Designing a minibinder for a SET domain-containing protein

The target is a SET domain-containing protein, and the sequence used here may be just one domain of it.

Target sequence: MSNFIVKKKSSIHGIGIFTEQYIKKNAVFYEVPTDVISNVSKPNWAHIGKNMWVSDEKILNYINHSCDSNSRLDISDLPKLIAKRFIKSGEEITVDYNDTEKNGKKVPCNCKTKNCRKHFLRII

Starting binder, 68 residues long: SSDLLQIIAQYEPSPEARREAEAELAKLSPSEQAAFLRVVKEIDASESKEFFRNMGANIRRFRERRRQ

The predicted pose of the binder on its target:
């Protein structure tokens, strides 16, 4: 289990998810529970493919967007978080919402990364 | 570097292996430690079990190659 990822105040938006350990490049470090699923999009629910949306109030609902994310949500099978690079202890875990929320609405981005696109896609 | 010490603590379960890795790390200059950290960051999760199990040997090997 992924006991080392925790909720904390985010400099990006609201509450974010942070790691308390180093995470290896390409590690699967969180398997998203799929016991709360809908076939209709809902605010703050994550798209996991095949017209399915998941709510995970422990971790996934608090993963913030970054245009230069350190992680990705893999939805090719059961949904999981995968490190795109070695992630340092103390870093905020981020994903690029545009990878999976392709039918979302365009909202302003405050990820503050060098090549920020200024907007990203999410269900509102 | 403090990152490498924390990585050793996280991945070296044996007290003996941890002490060996820390001793080898202490033999690296700060610039060598930064270079070794870059190597560590590129190790893929699929290959990481063997790499991190032998951190002391990997640090020693890295030092020997760079100084030859």

The site lies in the target's loops and offers aromatic rings (Tyr22, Phe86), positive charges (Lys24, Lys25, Lys88), polar amides (Gln21, Asn26) and the small Ala27. All structures and binding outcomes here are computed predictions, not assay measurements. Each variant is made from, and compared with, the working design, meaning the best one so far.

1. Binder Ala45, in helix 4, rests against target Ala27, and its backbone hydrogen-bonds to that of target Lys25. After A45D, is the binder predicted to attach better than before? Result: No, about as before, so the mutation is not kept. Asp45 preserves those contacts and adds packing and a salt bridge with target Lys24. The cost of drawing charged groups out of water may cancel their attraction.

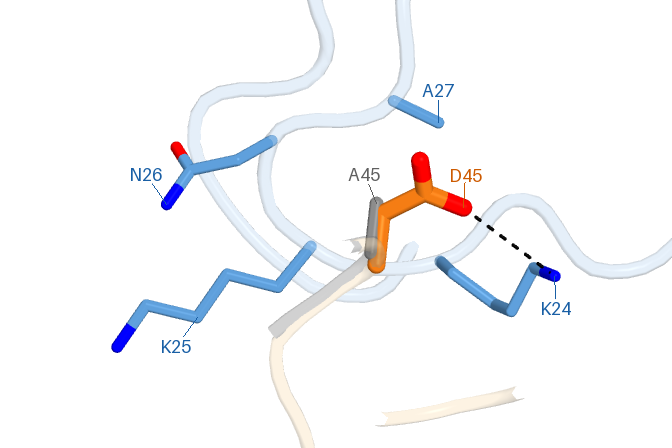
A45D beside target Lys24, Lys25, Asn26 and Ala27, with the old side chain gray, the new one orange and target residues blue. These views use one predicted model apiece and draw its polar contacts as dashes; the discussion ignores those that don't recur across predictions.

2. Binder Gln6 packs against and hydrogen-bonds to target Tyr22, binder Ser48 does likewise with target Lys24, and binder Glu42 forms a salt bridge with target Lys25. Does Q6L+E42S+S48L favour binding or disfavour it? Result: It disfavours predicted binding. The variant cannot be placed reliably on the target. Losing polar partners is a plausible cause, though no single mutation can be blamed.

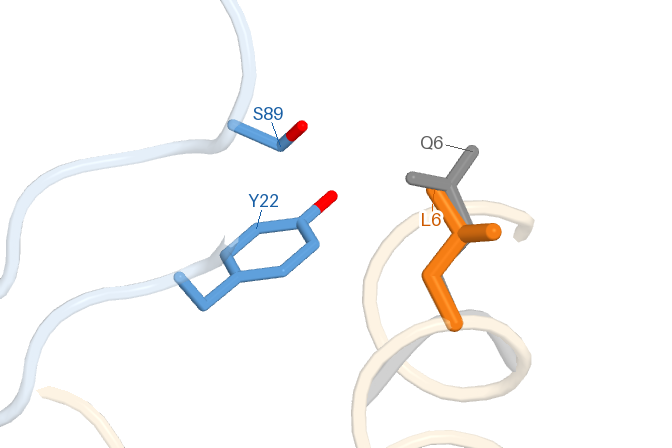
Q6L near target Tyr22 and Ser89, overlaid on the working design's pose.

3. Binder Gln6 and Tyr11, in helix 1, touch target Tyr22 and Lys24 respectively, while binder Ala45 meets target Lys25 and Ala27. Is Q6R+Y11A+A45I likely to make the binder stickier? Result: No, it is predicted to be less sticky. Its new contacts are uncertain, but removing the ring at position 11 could leave a gap, and branched isoleucine could crowd position 45.

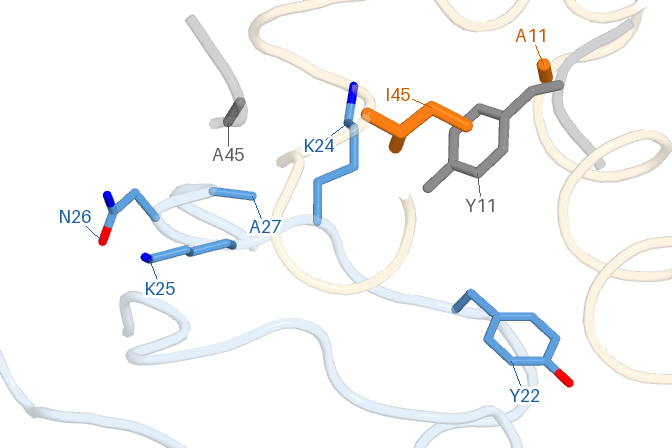
A45I and Y11A near target Tyr22, Lys24 and Ala27, overlaid on the working design's pose.

4. Binder Lys41, in helix 3, lies against target Phe86 and near the like charge of target Lys88. Binder Gln6 and Ser48 hydrogen-bond to target Tyr22 and Lys24. After Q6Y+K41V+S48Q, does the binder attach better? Result: No, it is predicted to attach less well, with no clear binding position. Any relief of charge repulsion may be outweighed by disturbed packing or hydrogen bonds.

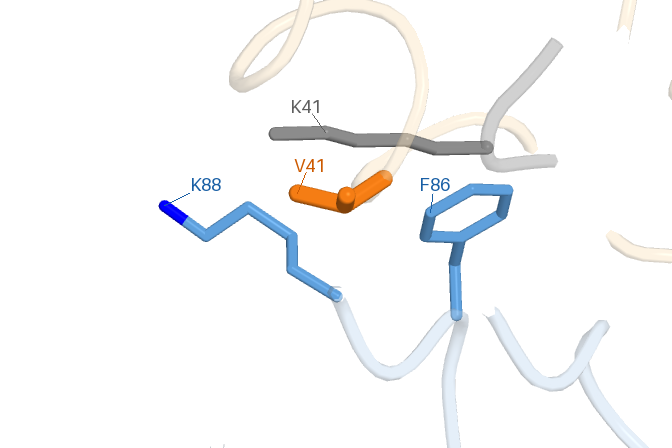
K41V beside target Phe86 and Lys88.

5. Binder Val40 only grazes target Phe86, which binder Lys41 contacts more fully, and binder Phe52 in helix 4 leans on target Lys24. Does V40A+K41R+F52M favour binding or disfavour it? Result: It disfavours binding in the prediction, and no dependable arrangement emerges. Arginine retains the positive charge while the other mutations trim nonpolar side chains, which might loosen packing.

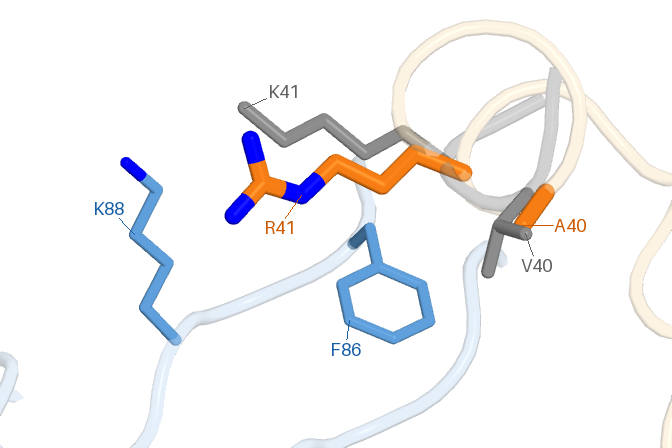
K41R and V40A near target Phe86 and Lys88, overlaid on the working design's pose.

6. In helix 1, binder Asp3 hydrogen-bonds to target Tyr22 and pairs with target Lys88, while binder Gln10 bonds to the Tyr22 backbone. Binder Lys41 touches target Phe86. Is D3E+Q10R+K41F likely to make the binder stickier? Result: No, it is expected to be less sticky, and the starting binder remains the working design. The placement is unresolved, but longer side chains at positions 3 and 10 could misalign their polar contacts.

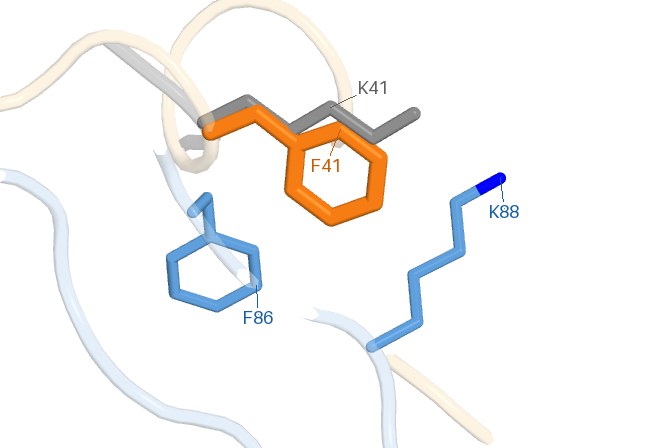
K41F beside target Phe86 and Lys88.

7. Binder Tyr11 rests against target Lys24, and Y11F removes only its hydroxyl group. Does the binder then attach better than before? Result: Yes, it is predicted to attach better, and Y11F joins the working design. Phe11 still meets target Lys24 and now touches target Tyr22 too. Without a hydroxyl that needs water or a bonding partner, the ring may settle more easily against both.

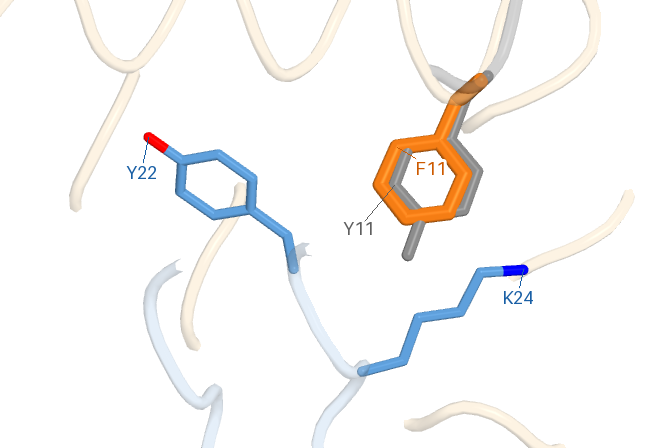
Y11F beside target Tyr22 and Lys24.

8. Binder Ala45 touches target Ala27 where the two backbones approach closely enough to hydrogen-bond. Does A45Y favour binding or disfavour it? Result: It disfavours computed binding. Tyr45 keeps the Ala27 contact and the backbone bond to target Lys25, and also reaches target Lys24 and Asn26. These contacts do not explain the decline, though a bulky ring may fit awkwardly here.

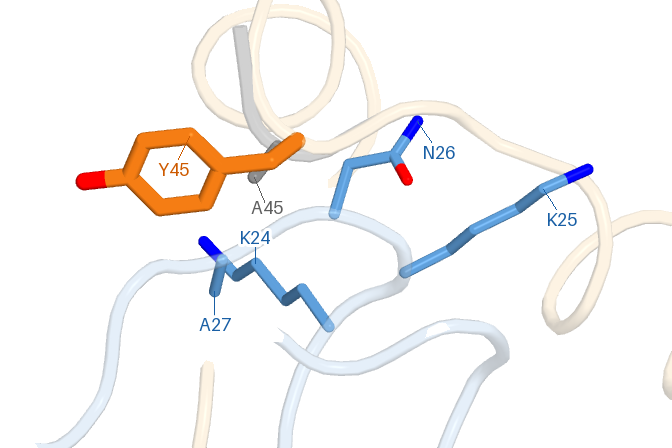
A45Y beside target Lys24, Lys25, Asn26 and Ala27.

9. With Phe11 in place, binder Ala45 still meets target Ala27 and the backbone of target Lys25. Is A45D likely to make this binder stickier? Result: No, predicted binding is essentially unchanged, so alanine stays. Asp45 holds the same contacts and adds packing against target Lys24, this time without a salt bridge. The position seems to tolerate a short acidic side chain without clearly benefiting.

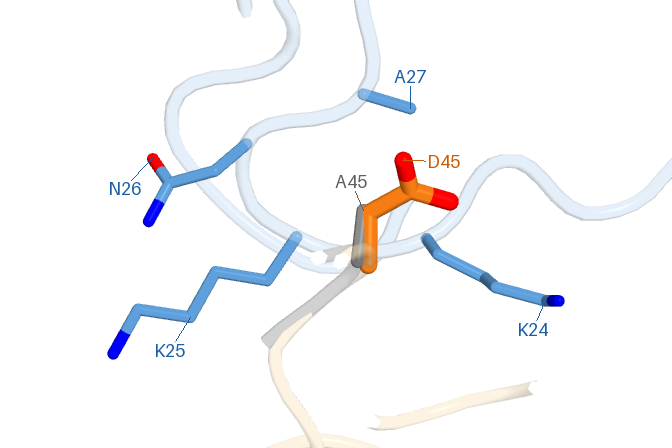
A45D beside target Lys24, Lys25, Asn26 and Ala27.

10. Binder Gln6 lies against target Tyr22, binder Ala45 against target Ala27, and binder Ser48 hydrogen-bonds to target Lys24. After Q6H+A45L+S48Y, does the binder attach better? Result: No, it is predicted to attach far less well. There is no trustworthy structure to inspect, but enlarging two small residues on the same face of helix 4 could push it away from the target loop.

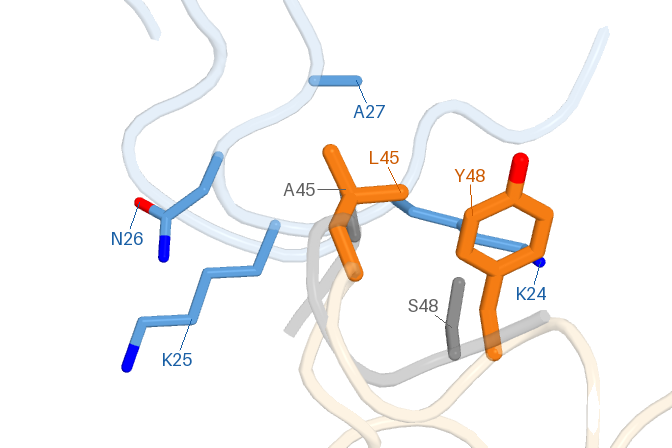
A45L and S48Y beside target Lys24, Lys25, Asn26 and Ala27.

11. Binder Asp3 links two stretches of the target, through a hydrogen bond to Tyr22 and a salt bridge to Lys88. Does D3S favour binding or disfavour it? Result: It strongly disfavours predicted binding, leaving the binder's position uncertain. Serine is shorter and uncharged, so it cannot replace the salt bridge. As this is the only mutation, Asp3 appears to be an anchor.

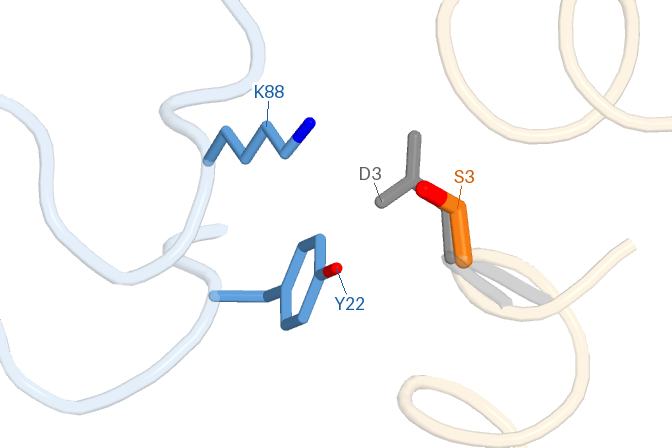
D3S near target Tyr22 and Lys88, overlaid on the working design's pose.

12. Binder Lys41 rests on target Phe86, and K41E reverses its charge. Is that likely to make the binder stickier? Result: Yes, it is predicted to be stickier, and K41E is carried forward. Glu41 still lies against Phe86 and shows no new salt bridge. In the starting binder, Lys41 sits near target Lys88, so the gain may come from a better overall charge match with packing preserved.

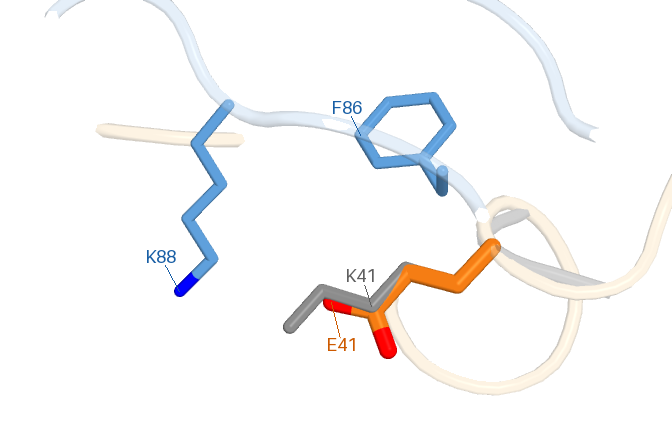
K41E beside target Phe86 and Lys88.

13. Binder Asp3 engages target Tyr22 and Lys88, while binder Glu41 and Phe52 touch target Phe86 and Lys24 respectively. After D3E+E41D+F52I, does the binder attach better? Result: No, modelled attachment is far weaker, with no reliable placement. Every charge is conserved, which suggests that reach and shape matter too, although the three effects cannot be separated.

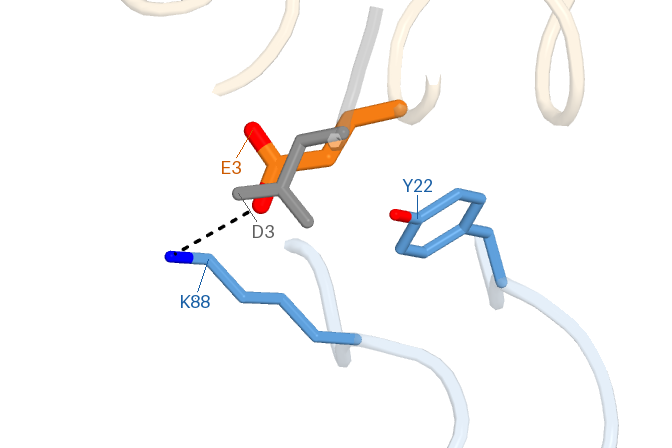
D3E beside target Tyr22 and Lys88.

14. Binder Gln10 nestles against target Gln21 and Tyr22 and hydrogen-bonds to the latter's backbone. Does Q10L favour binding or disfavour it? Result: It strongly disfavours computed binding. The new contacts cannot be read with confidence. Leucine is similar in size but has no amide, so losing the hydrogen bond is a likely cause.

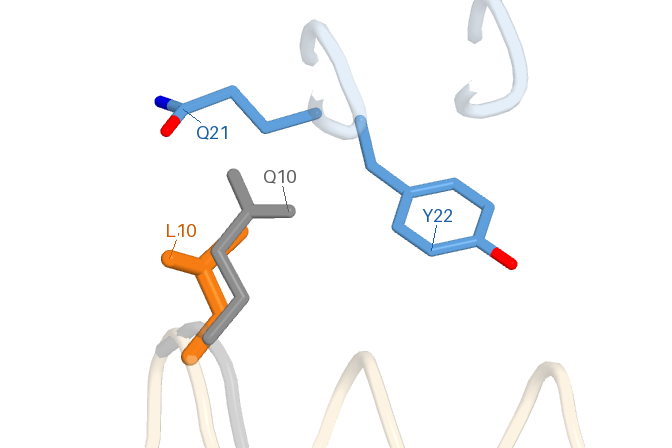
Q10L beside target Gln21 and Tyr22.

15. Along helix 4, binder Ala45 meets target Lys25 and Ala27, binder Phe52 leans on target Lys24, and binder Met55 has no lasting target contact. Is A45D+F52Y+M55L likely to make the binder stickier? Result: Yes, it is expected to be stickier, and all three mutations are kept. Asp45 adds packing against Lys24, Tyr52 only brushes that lysine, and Leu55 stays off the interface. Elsewhere, binder Asp3 gains packing with target Tyr22, and binder Phe11 with target Phe86. Since A45D alone changes little, the gain may need one or both of the other mutations, perhaps through a shift in how the helices sit.

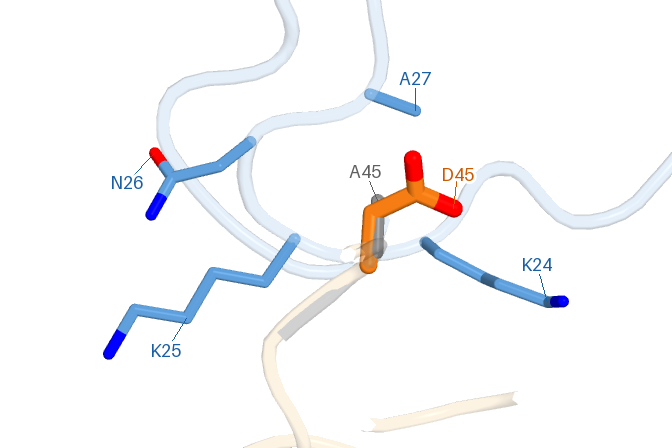
A45D beside target Lys24, Lys25, Asn26 and Ala27.

16. Binder Ile7 touches both target rings, Tyr22 and Phe86. Binder Ser48 hydrogen-bonds to target Lys24, which binder Tyr52 skims. After I7L+S48Q+Y52Q, does the binder attach better? Result: No, it is predicted to attach far less well, and its position is unresolved. Leucine's different branching might spoil the fit against the rings, or glutamine might be too long at position 48, but neither is tested alone.

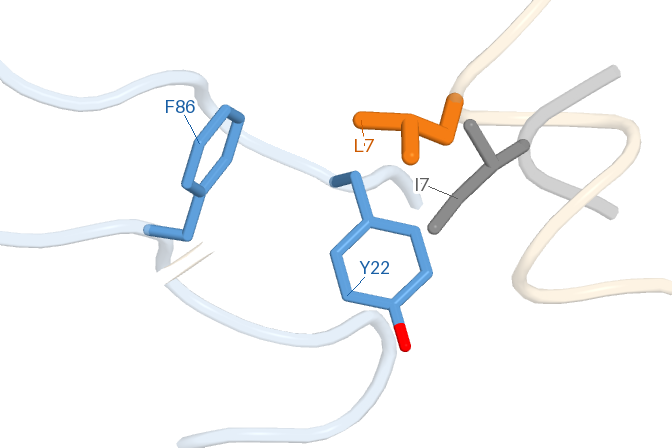
I7L beside target Tyr22 and Phe86.

17. Binder Phe62 lies late in helix 4 and makes no consistent contact with the target. Does F62T favour binding or disfavour it? Result: It strongly disfavours predicted binding, and no convincing complex emerges. Interface contacts do not explain this. The ring may support the binder's own fold, which threonine, smaller and less suited to helices, could weaken.

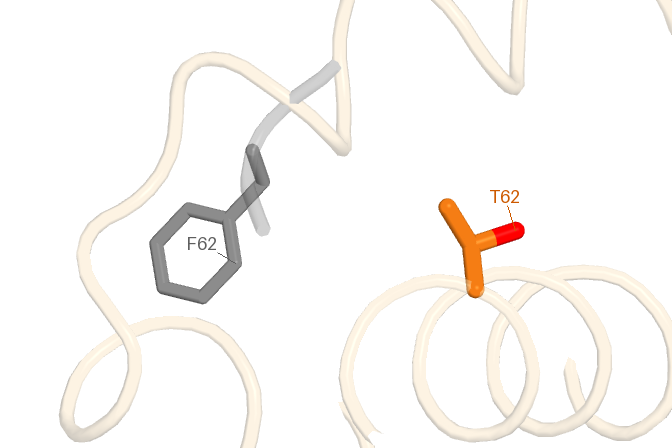
F62T overlaid on the working design's pose, with no target residue close enough to draw.

18. Binder Gln10 still touches target Gln21 and Tyr22 and bonds to the Tyr22 backbone. Is Q10W likely to make the binder stickier? Result: No, it is predicted to be far less sticky. Trp10 packs against both residues but lacks the hydrogen bond, and binder Val40 loses its packing with target Phe86. Together with Q10L, this suggests that nonpolar surface cannot substitute for glutamine's well-placed amide.

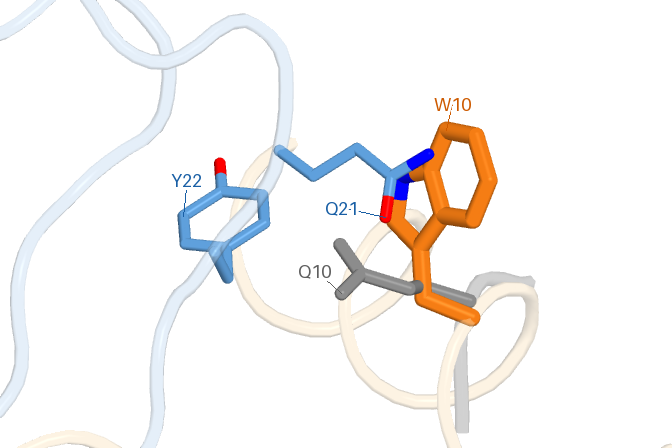
Q10W beside target Gln21 and Tyr22.

19. Binder Glu12 in a loop, Glu16 in helix 2 and Lys49 in helix 4 all lack persistent target contacts. After E12A+E16A+K49E, does the binder attach better? Result: Yes, it is predicted to attach better, and all three mutations are kept. The new residues also stay off the interface, but binder Tyr52 now packs against target Lys24. Net charge is unchanged, so redistributed charge or a subtle helix adjustment may be responsible. The contacts do not settle the cause.

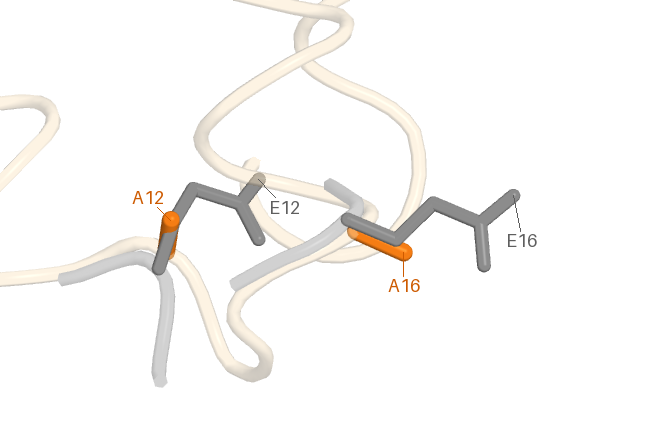
E12A and E16A, with no target residue close enough to draw.

This last variant is the best design overall. It carries Y11F+E12A+E16A+K41E+A45D+K49E+F52Y+M55L, is predicted to bind far better than the starting binder, and has a confidently modelled interface.

Final sequence: SSDLLQIIAQFAPSPAARREAEAELAKLSPSEQAAFLRVVEEIDDSESEEFYRNLGANIRRFRERRRQ

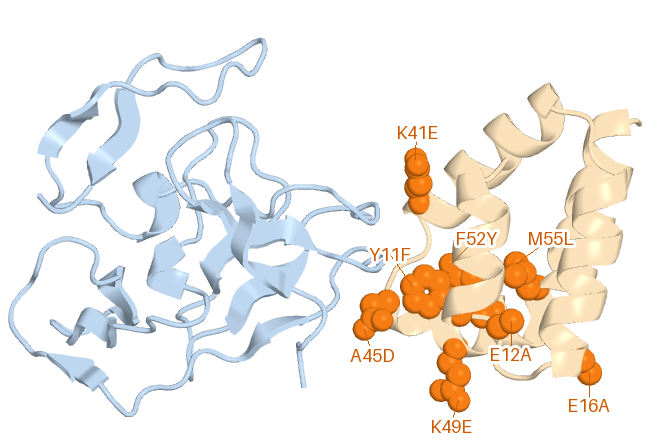
The whole final complex, with the target pale blue, the binder pale orange and side chains that differ from the start as orange spheres.

What does this target want from a binder? The predictions favour a helix 1 built around target Tyr22. Binder position 3 needs an aspartate that also reaches target Lys88, and position 10 a glutamine that bonds to the target backbone. Nonpolar Ile7 and Phe11, along with Gln6, complete the binder's packing there. In helix 3, binder Val40 and Glu41 cover target Phe86, with glutamate preferred to lysine at position 41.

Along the rest of the site, the favoured design pairs binder Glu42 with target Lys25 and binder Asp44 with target Asn26. Alanine or aspartate suits position 45, where the backbones meet, while the binder's small polar Ser48 and a ring at position 52 contact target Lys24, though neither of those positions is tested alone. The predictions argue against removing the charge at binder position 3, putting nonpolar side chains at 10, adding bulk at 45, or assuming that a residue away from the interface, such as Phe62, is free to change.